# Minibinder variants against an EthD domain-containing protein

The target is an EthD domain-containing protein from Clonostachys.

Target sequence: MEEWSLTQNTNRDRMETVSSQTTTVFILLARKEGTTIAEFKEYYETQHVPLIARLVFQGDLQPLSYGRNYVNRNNTGSLIGGGAASWVHDCITTVVCRDTTHRDAIFAEFIRQGAAIGADEANFLDRSKSTMIFPGESLVTVPTDGL

Starting binder sequence: DPRGRLVELLDLIRDFFRNVADEDDDESQDFIERLAEESQDLDDMTDEELIEFIEELIEELRELARDNPDMRWDLSIMAAVLQSLLDRMRAAAQ

Modelled complex:
């Protein structure tokens, strides 16, 4: 692979780094103490996700996608690396937004609905061990094809 | 419109504290009172003064988040959304 300049090569053979066209919020969730991962997932998918869709993800506030990526702790290949033993989160949720304006509008509605959302979260997750990440800069490296 | 968006966010913050914050929490009540007082003058502020107002508001929200674990999640979202507005205002002023 030639690494001198992405702008000097054919589209088929090169990768380019660009700013992401979307903005993703990452939500790292730890389950409520005393629950199993299965109980956490079942509540999240059957109770909390539909609640969020009803309260927040309506009309112009619908994200491009609302994803849940559950950590498999029962498989030795699922958490790899030096931090694996201390990893506390059970799910990495993504909210993919069109841009930062769309993201901010969505999350302003999360704040507006905060009492109802917080009450439901108390049934299945532990906010004190959970983290939300609004990325500062999102860069992607993609094939230069067809552009 | 940054000024219109700021007014909307201030209303959201006040509504949050009215609906979620403990009425007996002096720190939260002092913050709400200061916010109401300071926001009366928004129309008279220059863009530079608005930027300073938002910077101070963000710091106050972060301080409240440190002192109030039960509200930390929501306060941190407020600070992040205001920071996004601040960044847009700073870019427009250049």
């Amino acid at each position: 692979m030639e690494e001198w300049s992405l702008t000097q090569n054919t589209n088929r053979d090169r990768m380019e780094t660009v700013s992401s066209q979307t903005t993703t919020v990452f939500i790292l969730l730890a389950r409520k103490e005393g629950t199993t991962i299965a109980e956490f997932k079942e509540y999240y998918e059957t109770q909390h996700v539909p609640l969020i869709a009803r309260l927040v993800f309506q009309g112009d506030l619908q994200p491009l996608s609302y994803g849940r990526n559950y950590v498999n702790r029962n498989n030795t290949g699922s958490l790899i690396g030096g931090g694996a033993a201390s990893w506390v989160h059970d799910c990495i949720t993504t909210v993919v937004c069109r841009d930062t304006t769309h993201r901010d509008a969505i999350f302003a509605e999360f704040i507006r609905q905060g009492a109802a959302i917080g009450a439901d979260e108390a049934n299945f997750l532990d906010r004190s061990k959970s983290t939300m990440i609004f990325p500062g800069e999102s860069l992607v490296t993609v094939p230069t094809d067809g552009l | 419109d940054p000024r219109g968006r700021l007014v909307e966010l201030l209303d959201l913050i006040r509504d949050f504290f009215r609906n979620v914050a403990d009425e007996d929490d002096d720190e939260s009540q002092d913050f709400i009172e200061r916010l109401a007082e300071e926001s009366q003058d928004l129309d008279d502020m220059t863009d530079e003064e608005l930027i300073e107002f938002i910077e101070e508001l963000i710091e106050e929200l972060r301080e409240l988040a440190r002192d109030n674990p039960d509200m930390r999640w929501d306060l941190s979202i407020m600070a992040a959304v205001l920071q996004s507005l601040l960044d847009r205002m700073r870019a427009a002023a250049q």

All structures and effects described here are computed predictions for the binding interface, not measurements.

1. Asp87→Asn removes a charge from the binder's helix 4, at a position with no lasting target contact. Per the model, binding moves neither up nor down. Asn87 is no more engaged than the aspartate, which probably explains why the charge matters so little. The starting design stays.

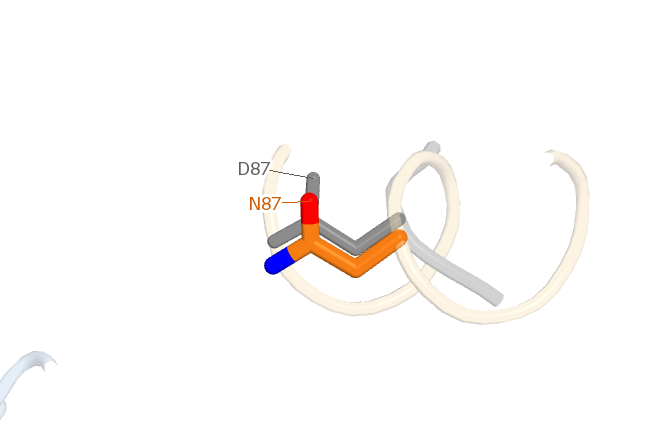
Asp87→Asn, with the old side chain in gray and the new in orange; target residues, blue in other close-ups, are too distant to be drawn. These views use one predicted model apiece and draw its polar contacts as dashes; the text goes by what most predictions agree on, which may be fewer bonds.

2. Leu12→Trp in helix 1 comes with Ile77→Gln in helix 4. Leu12 rests against target Ala108, Ile111 and Arg112, and Ile77 against target Phe107, Ile111 and Met132. For this variant, predicted affinity declines sharply. The binder cannot be placed reliably, so new contacts are unknown. A polar amide among nonpolar side chains, crowding by the indole, or both could be responsible.

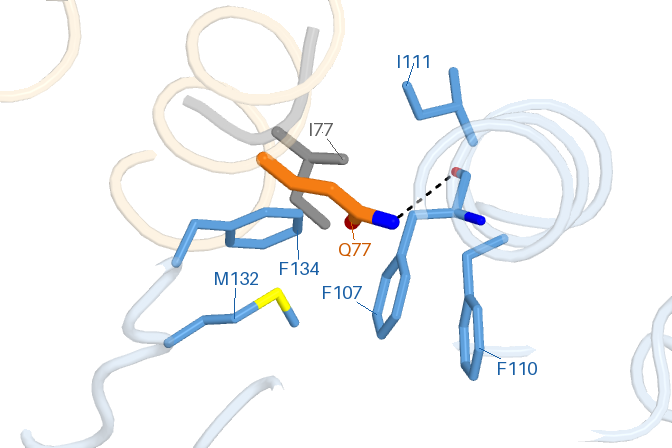
Ile77→Gln, with target Phe107, Phe110, Ile111, Met132 and Phe134.

3. Val81→Tyr enlarges a helix 4 side chain that lies against target Asp104. This variant is predicted to bind less tightly than the best design so far. Tyr81 touches target Asp104 and Ala108, and binder Ile77 reaches target Phe134. The added contacts do not explain the loss, though the ring may be too bulky for the helix to seat well.

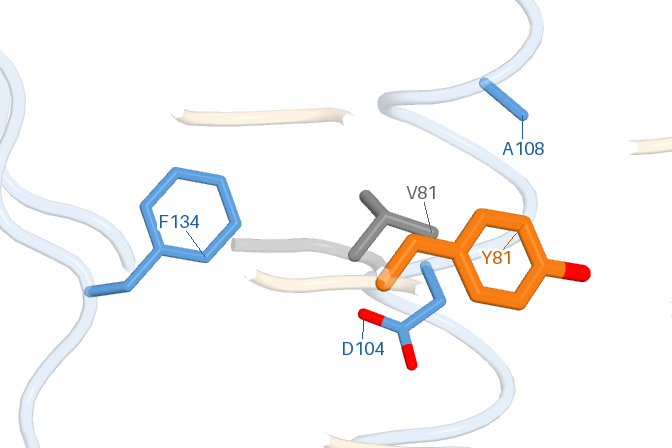
Val81→Tyr, with target Asp104, Ala108 and Phe134.

4. Phe16→Leu in helix 1 joins Asp74→Asn, Val81→Tyr and Ser84→His in helix 4. Phe16 grazes target Ile111, Asp74 forms a salt bridge with target Arg127, and Val81 and Ser84 meet target Asp104, the serine through a hydrogen bond. There is reason to expect much weaker binding. No dependable bound arrangement emerges. Tyr81 is unfavorable alone and may contribute, but the effects cannot be separated.

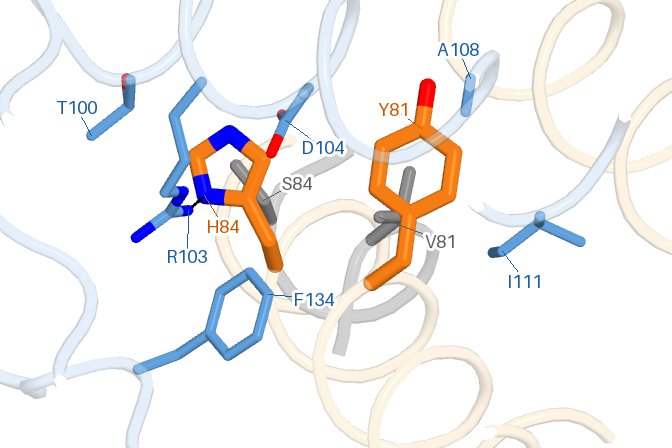
Val81→Tyr and Ser84→His, with target residues including Arg103, Asp104, Ala108 and Phe134.

5. Phe16→Trp is paired with Trp73→Arg in helix 4. Phe16 only brushes target Ile111, while Trp73 covers target Ile27, Arg127, Ser130, Thr131 and Met132. Predicted binding after these mutations: improved, and both are carried forward. Trp16 settles against target Ile111, and Arg73 lies along target Phe110 and Met132, forming a salt bridge with Glu121. Binder Asp74 trades its bridge to target Arg127 for contact with Ile111, while binder Val20 and Pro69 reach target Gly114 and Ser128, respectively. Either the larger ring or the new charge pair could supply the gain.

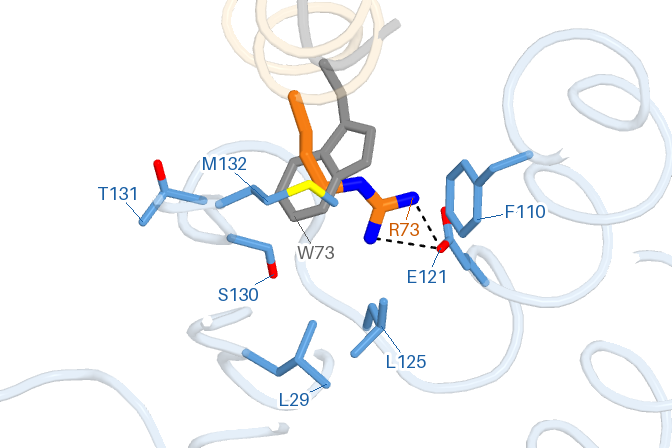
Trp73→Arg, with target residues including Phe110, Glu121 and Met132.

6. Arg72→Glu, Asp74→Ser, Ala80→Thr and Arg88→Asn all fall in helix 4. Asp74 touches target Ile111 and Ala80 target Phe134; neither arginine has a steady partner in this design. Per the model, binding moves steeply downward. Thr80 stays against target Phe134, but Ser74 loses its hold, and binder Val20, Pro69 and Arg73 part from target Gly114, Ser128 and Phe110, respectively. This suggests a general loosening, with no single mutation identifiable as the cause.

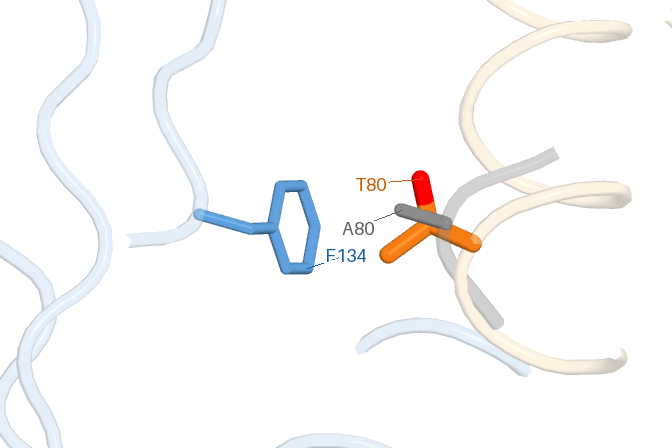
Ala80→Thr, with target Phe134.

7. Leu12→Gln puts a polar side chain of similar size where leucine meets target Ala108 and Arg112. For this variant, computed affinity declines sharply. Gln12 keeps both neighbors, but binder Val20 leaves target Gly114, and binder Asp74 switches from target Ile111 back to Arg127. The likely cost is partly burying an amide against a methyl group and the hydrocarbon stem of an arginine, neither of which can replace its hydrogen bonds to water.

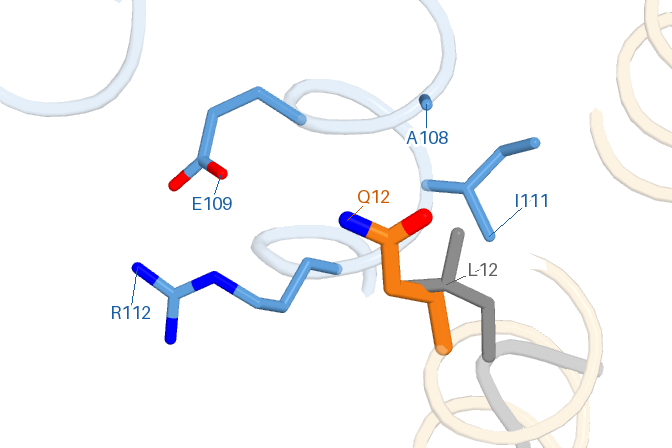
Leu12→Gln, with target Ala108, Glu109, Ile111 and Arg112.

8. Leu12→Gln is combined with Asp70→Glu, Val81→Ala and Arg88→Tyr in helix 4. Leu12 contacts target Ala108 and Arg112, Asp70 skims target Arg127 and Ser128, Val81 meets target Asp104, and Arg88 has no regular partner. This variant is predicted to bind far less tightly than the best design so far. Its position on the target is uncertain. Gln12, very costly alone, could account for this, so little is learned about the other mutations.

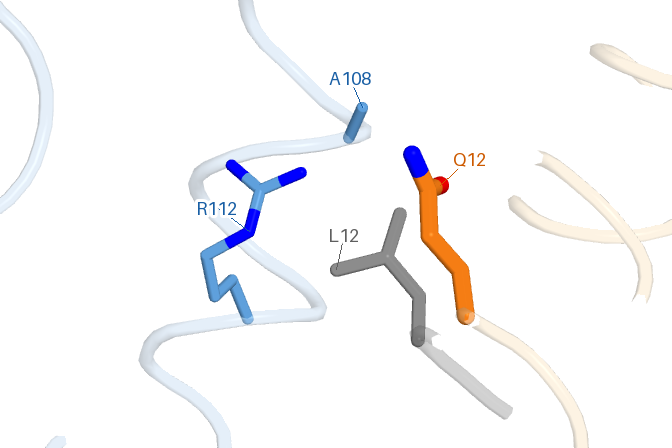
Leu12→Gln, with target Ala108 and Arg112.

9. Pro69→Thr and Arg73→Phe alter helix 4, where Pro69 touches target Ser128 and Arg73 engages target Phe110, Met132 and Glu121. Binding is expected to be neither stronger nor weaker, and neither mutation is kept. Thr69 retains the proline's contact. Phe73 cannot form the salt bridge but spreads over target Ile27, Glu121 and Ser130 through Met132. Binder Val81 gains target Phe107 and Phe134 as binder Trp16 loses target Ile111, so gains and losses may cancel.

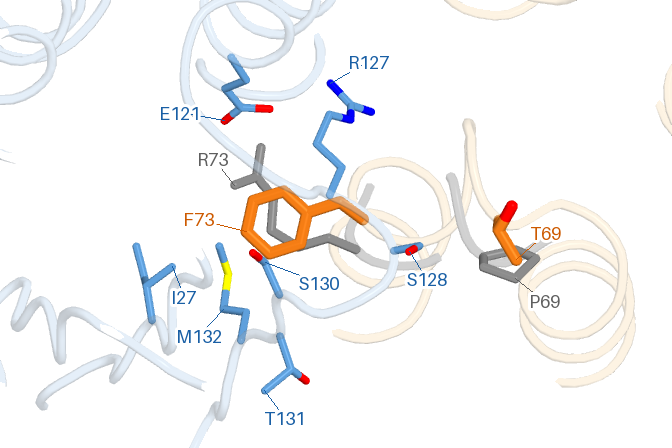
Arg73→Phe and Pro69→Thr, with target residues including Ile27, Glu121, Ser128 and Met132.

10. Leu12→Tyr changes the residue facing target Ala108 and Arg112, and Arg73→Val shortens the one reaching target Phe110, Glu121 and Met132. Modelled binding after these mutations: about unchanged, and the pair is not adopted. Tyr12 keeps the leucine's neighbors, while Val73 touches only target Ser130. Binder Leu9 picks up target Ile111 as binder Trp16 moves to target Gly114, and binder Asp70 gains a backbone hydrogen bond with target Arg127. These adjustments may offset the lost salt bridge.

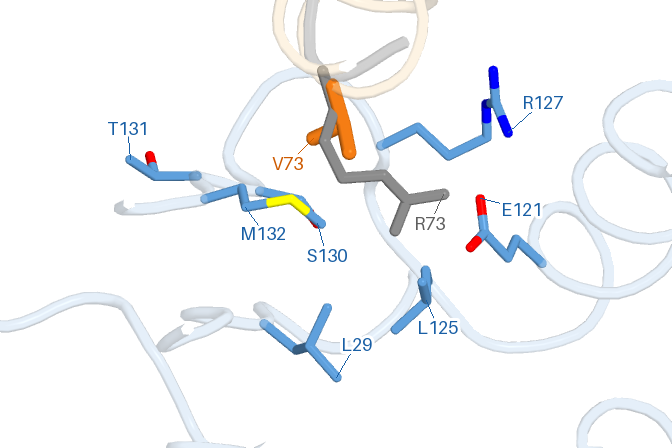
Arg73→Val, with target residues including Glu121, Arg127, Ser130 and Met132.

11. Leu12→Met, Trp16→Phe, Asp74→Ser and Ala80→His span both contacting helices. Leu12 sits against target Ala108 and Arg112, Trp16 and Asp74 against target Ile111, and Ala80 against target Phe134. Per the model, binding falls far below that of the best design so far. The prediction yields no trustworthy complex. Smaller side chains around target Ile111 are a plausible cause, although Met12 or His80 could also contribute.

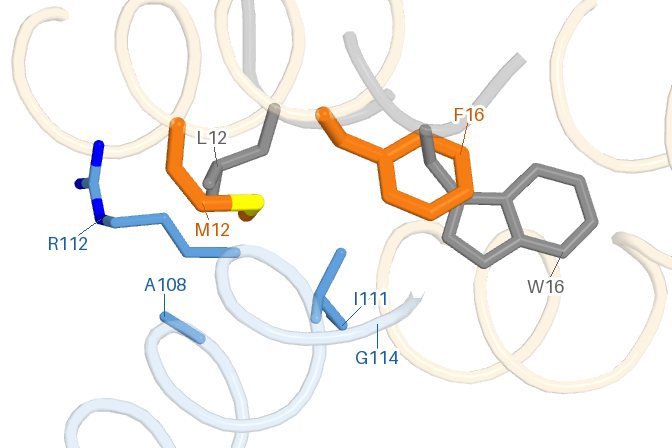
Leu12→Met and Trp16→Phe, with target Ala108, Ile111, Arg112 and Gly114.

12. Val81→Ile adds one carbon to the side chain resting on target Asp104. For this variant, predicted affinity improves, and Ile81 is carried forward. It reaches target Phe107 and Ala108 as well as Asp104. Binder Asp74 regains its salt bridge with target Arg127, which also comes near the like charge of binder Arg73. Isoleucine probably fills nonpolar space that valine leaves open, without the bulk of tyrosine.

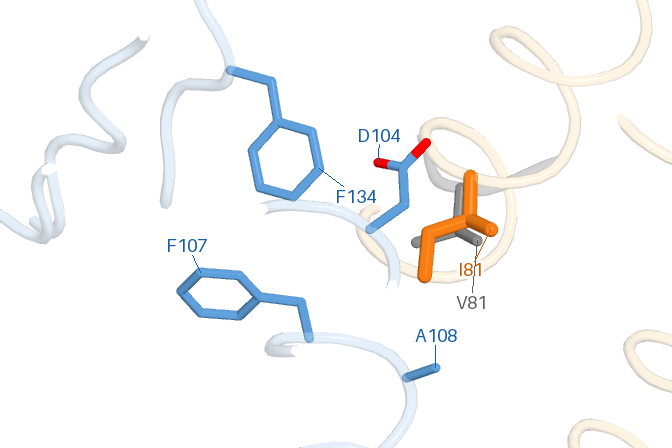
Val81→Ile, with target Asp104, Phe107, Ala108 and Phe134.

13. Asp74→Glu lengthens the acidic side chain that touches target Ile111 and pairs with Arg127. This variant is predicted to bind about as tightly as the best design so far, which keeps Asp74. Glu74 preserves both interactions, suggesting that either length serves. Elsewhere, binder Ile77 gains target Phe134, while binder Val20 loses target Gly114 and Ala115.

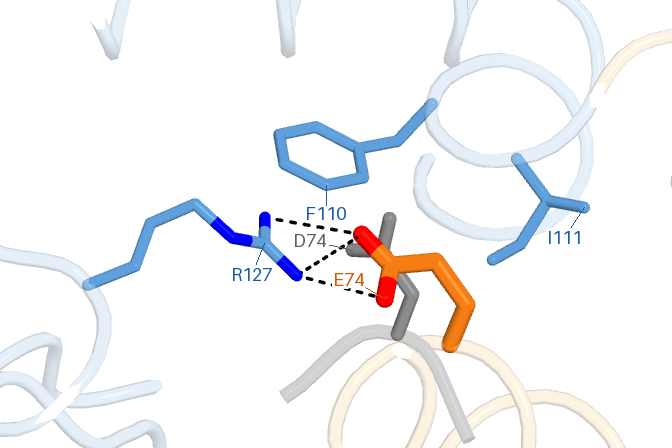
Asp74→Glu, with target Phe110, Ile111 and Arg127.

14. Ser84→Asp places a negative charge where serine hydrogen-bonds to target Arg103 and Asp104. There is reason to expect neither stronger nor weaker binding, and the best design so far stays. Asp84 forms a salt bridge with target Arg103 but also presses against the negatively charged Asp104. Attraction and repulsion probably come close to balancing.

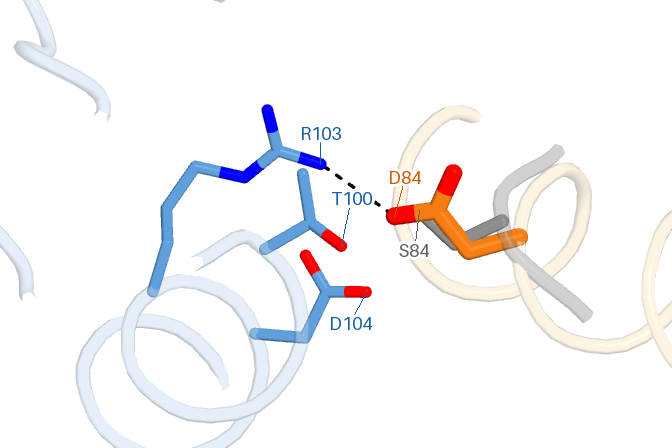
Ser84→Asp, with target Thr100, Arg103 and Asp104.

15. Val20→Glu introduces a charge in helix 1, where valine covers target Gly114 and Ala115. Predicted binding after this mutation: reduced. Glu20 keeps both contacts and adds a hydrogen bond to the backbone of target Ala115. However, binder Asp74 loses its salt bridge, and binder Pro69 and Met78 leave target Ser128 and Ile111, respectively. The new bond may not repay these losses and the cost of drawing a carboxylate out of water.

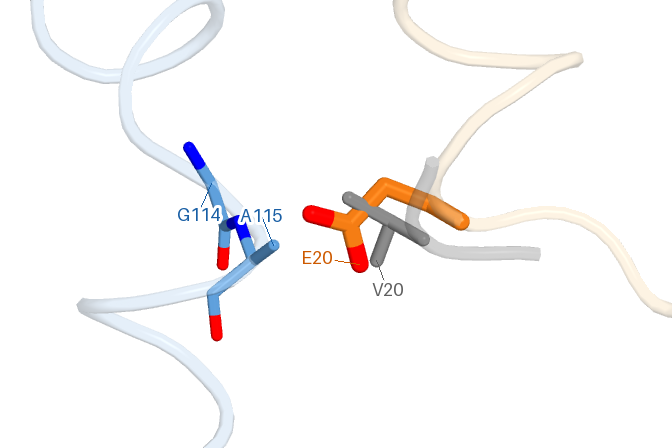
Val20→Glu, with target Gly114 and Ala115.

16. Gly4→Ala and Leu12→Ile in helix 1 accompany Ala80→Ile and Ser84→Asp in helix 4. Gly4 has no lasting contact, Leu12 meets target Ala108, Ile111 and Arg112, Ala80 touches target Phe134, and Ser84 bonds to target Arg103 and Asp104. Per the model, binding moves upward, and all four are carried forward. Ile12 and Ile80 keep the same partners, Ala4 remains unengaged, and Asp84 again bridges to target Arg103 beside Asp104. Binder Ile77 gains target Phe134, while binder Asp74 loses its salt bridge. Since Asp84 alone is neutral, fuller nonpolar packing or a helix steadied by alanine may be responsible, but neither is isolated.

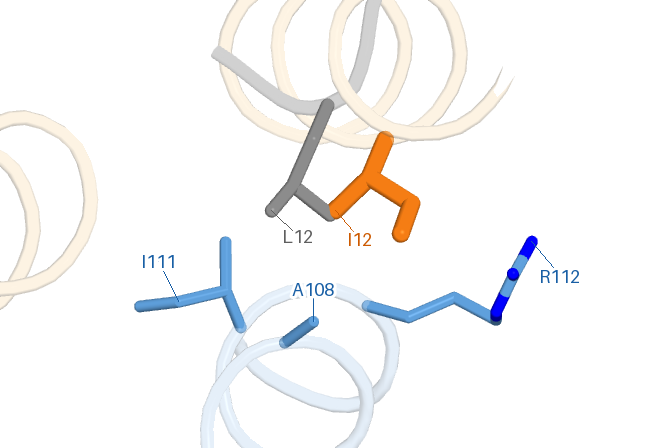
Leu12→Ile, with target Ala108, Ile111 and Arg112.

17. Glu8→Lys and Ile12→Thr in helix 1 come with Ile81→Val and Arg88→Phe in helix 4. Glu8 grazes target Arg112, and Arg88 target Thr101 and Asp104. Ile12 lies against target Ala108, Ile111 and Arg112, and Ile81 against target Asp104, Phe107 and Ala108. For this variant, predicted affinity declines steeply. The binder shifts: Val81 touches only target Phe134, Thr12 hydrogen-bonds to target Arg112, and binder Val20 leaves target Gly114 and Ala115. Lys8 and Phe88 find no steady partners. Shrinking both isoleucines plausibly weakens the packing that holds the helices in place.

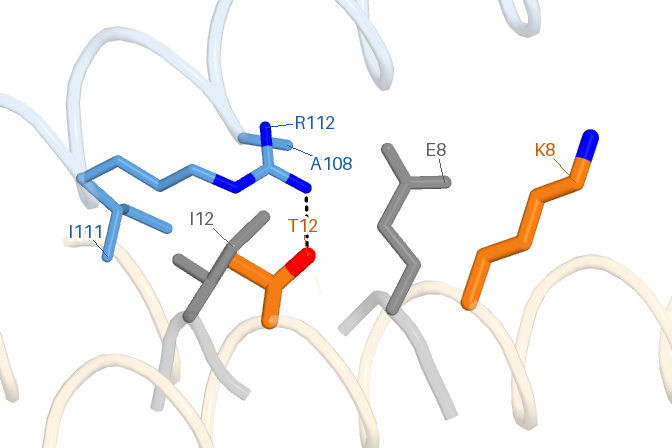
Ile12→Thr and Glu8→Lys, with target Ala108, Ile111 and Arg112.

18. Arg73→Phe is paired with Ile81→Ala. Arg73 contacts target Phe110 and Met132 and bridges to Glu121, while Ile81 covers target Asp104, Phe107 and Ala108. This variant is predicted to bind far less tightly than the best design so far. Its placement is too uncertain to assign contacts. Because Phe73 is tolerated in variant 9, lost packing at position 81 is the likelier cause.

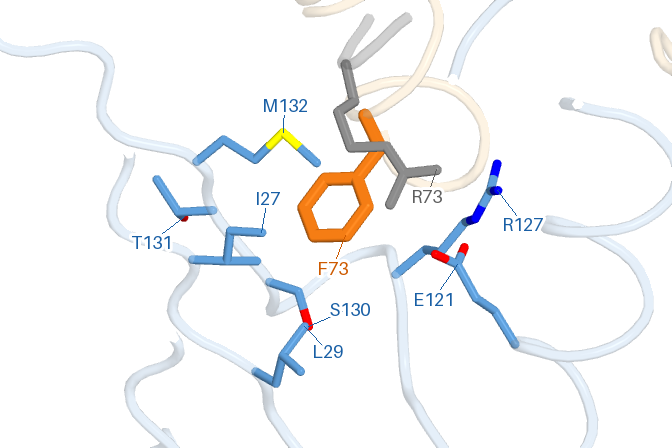
Arg73→Phe, with target residues including Ile27, Glu121, Arg127 and Met132.

The best design overall is variant 16, which carries Gly4→Ala, Leu12→Ile, Phe16→Trp, Trp73→Arg, Ala80→Ile, Val81→Ile and Ser84→Asp. Its interface is modelled with confidence, and its predicted binding is far better than that of the starting design.

Final binder sequence: DPRARLVELLDIIRDWFRNVADEDDDESQDFIERLAEESQDLDDMTDEELIEFIEELIEELRELARDNPDMRRDLSIMAIILQDLLDRMRAAAQ

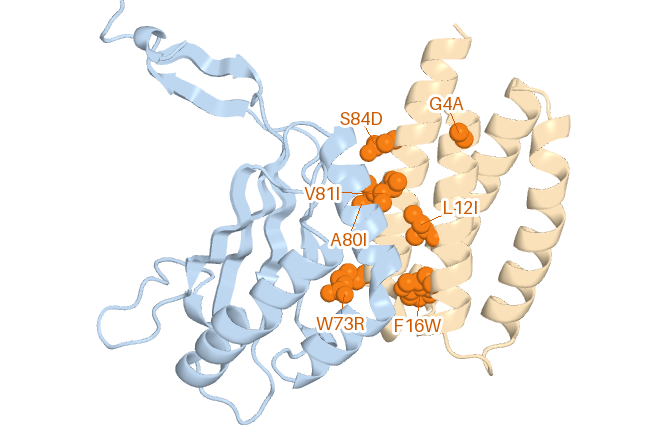
The whole final complex, with the target in pale blue, the binder in pale orange and side chains that differ from the start as orange spheres.

Against this target, the predictions favor nonpolar side chains covering the helical surface around target Phe107, Ala108 and Ile111 and extending to Met132 and Phe134. The binder supplies Ile12, Trp16 and Val20 from helix 1, and Ile77, Met78, Ile80 and Ile81 from helix 4. Single mutations give the clearest guidance: isoleucine is preferred to valine or tyrosine at 81, leucine is strongly preferred to glutamine at 12, and valine is preferred to glutamate at 20. Support for Ile12, Trp16 and Ile80 comes only from combinations.

The charged positions appear more flexible. Binder Arg73 combines packing with a salt bridge to target Glu121, although phenylalanine and valine are each tolerated there in one pairing. Position 74 accepts either acidic residue, and position 84 serine or aspartate. The predictions argue against glutamine at 12, glutamate at 20 and a bulky ring at 81 and, less directly, against a polar residue at 77 or very small ones at 74 and 81. They give little reason to trade well-fitted nonpolar packing for an extra hydrogen bond or salt bridge.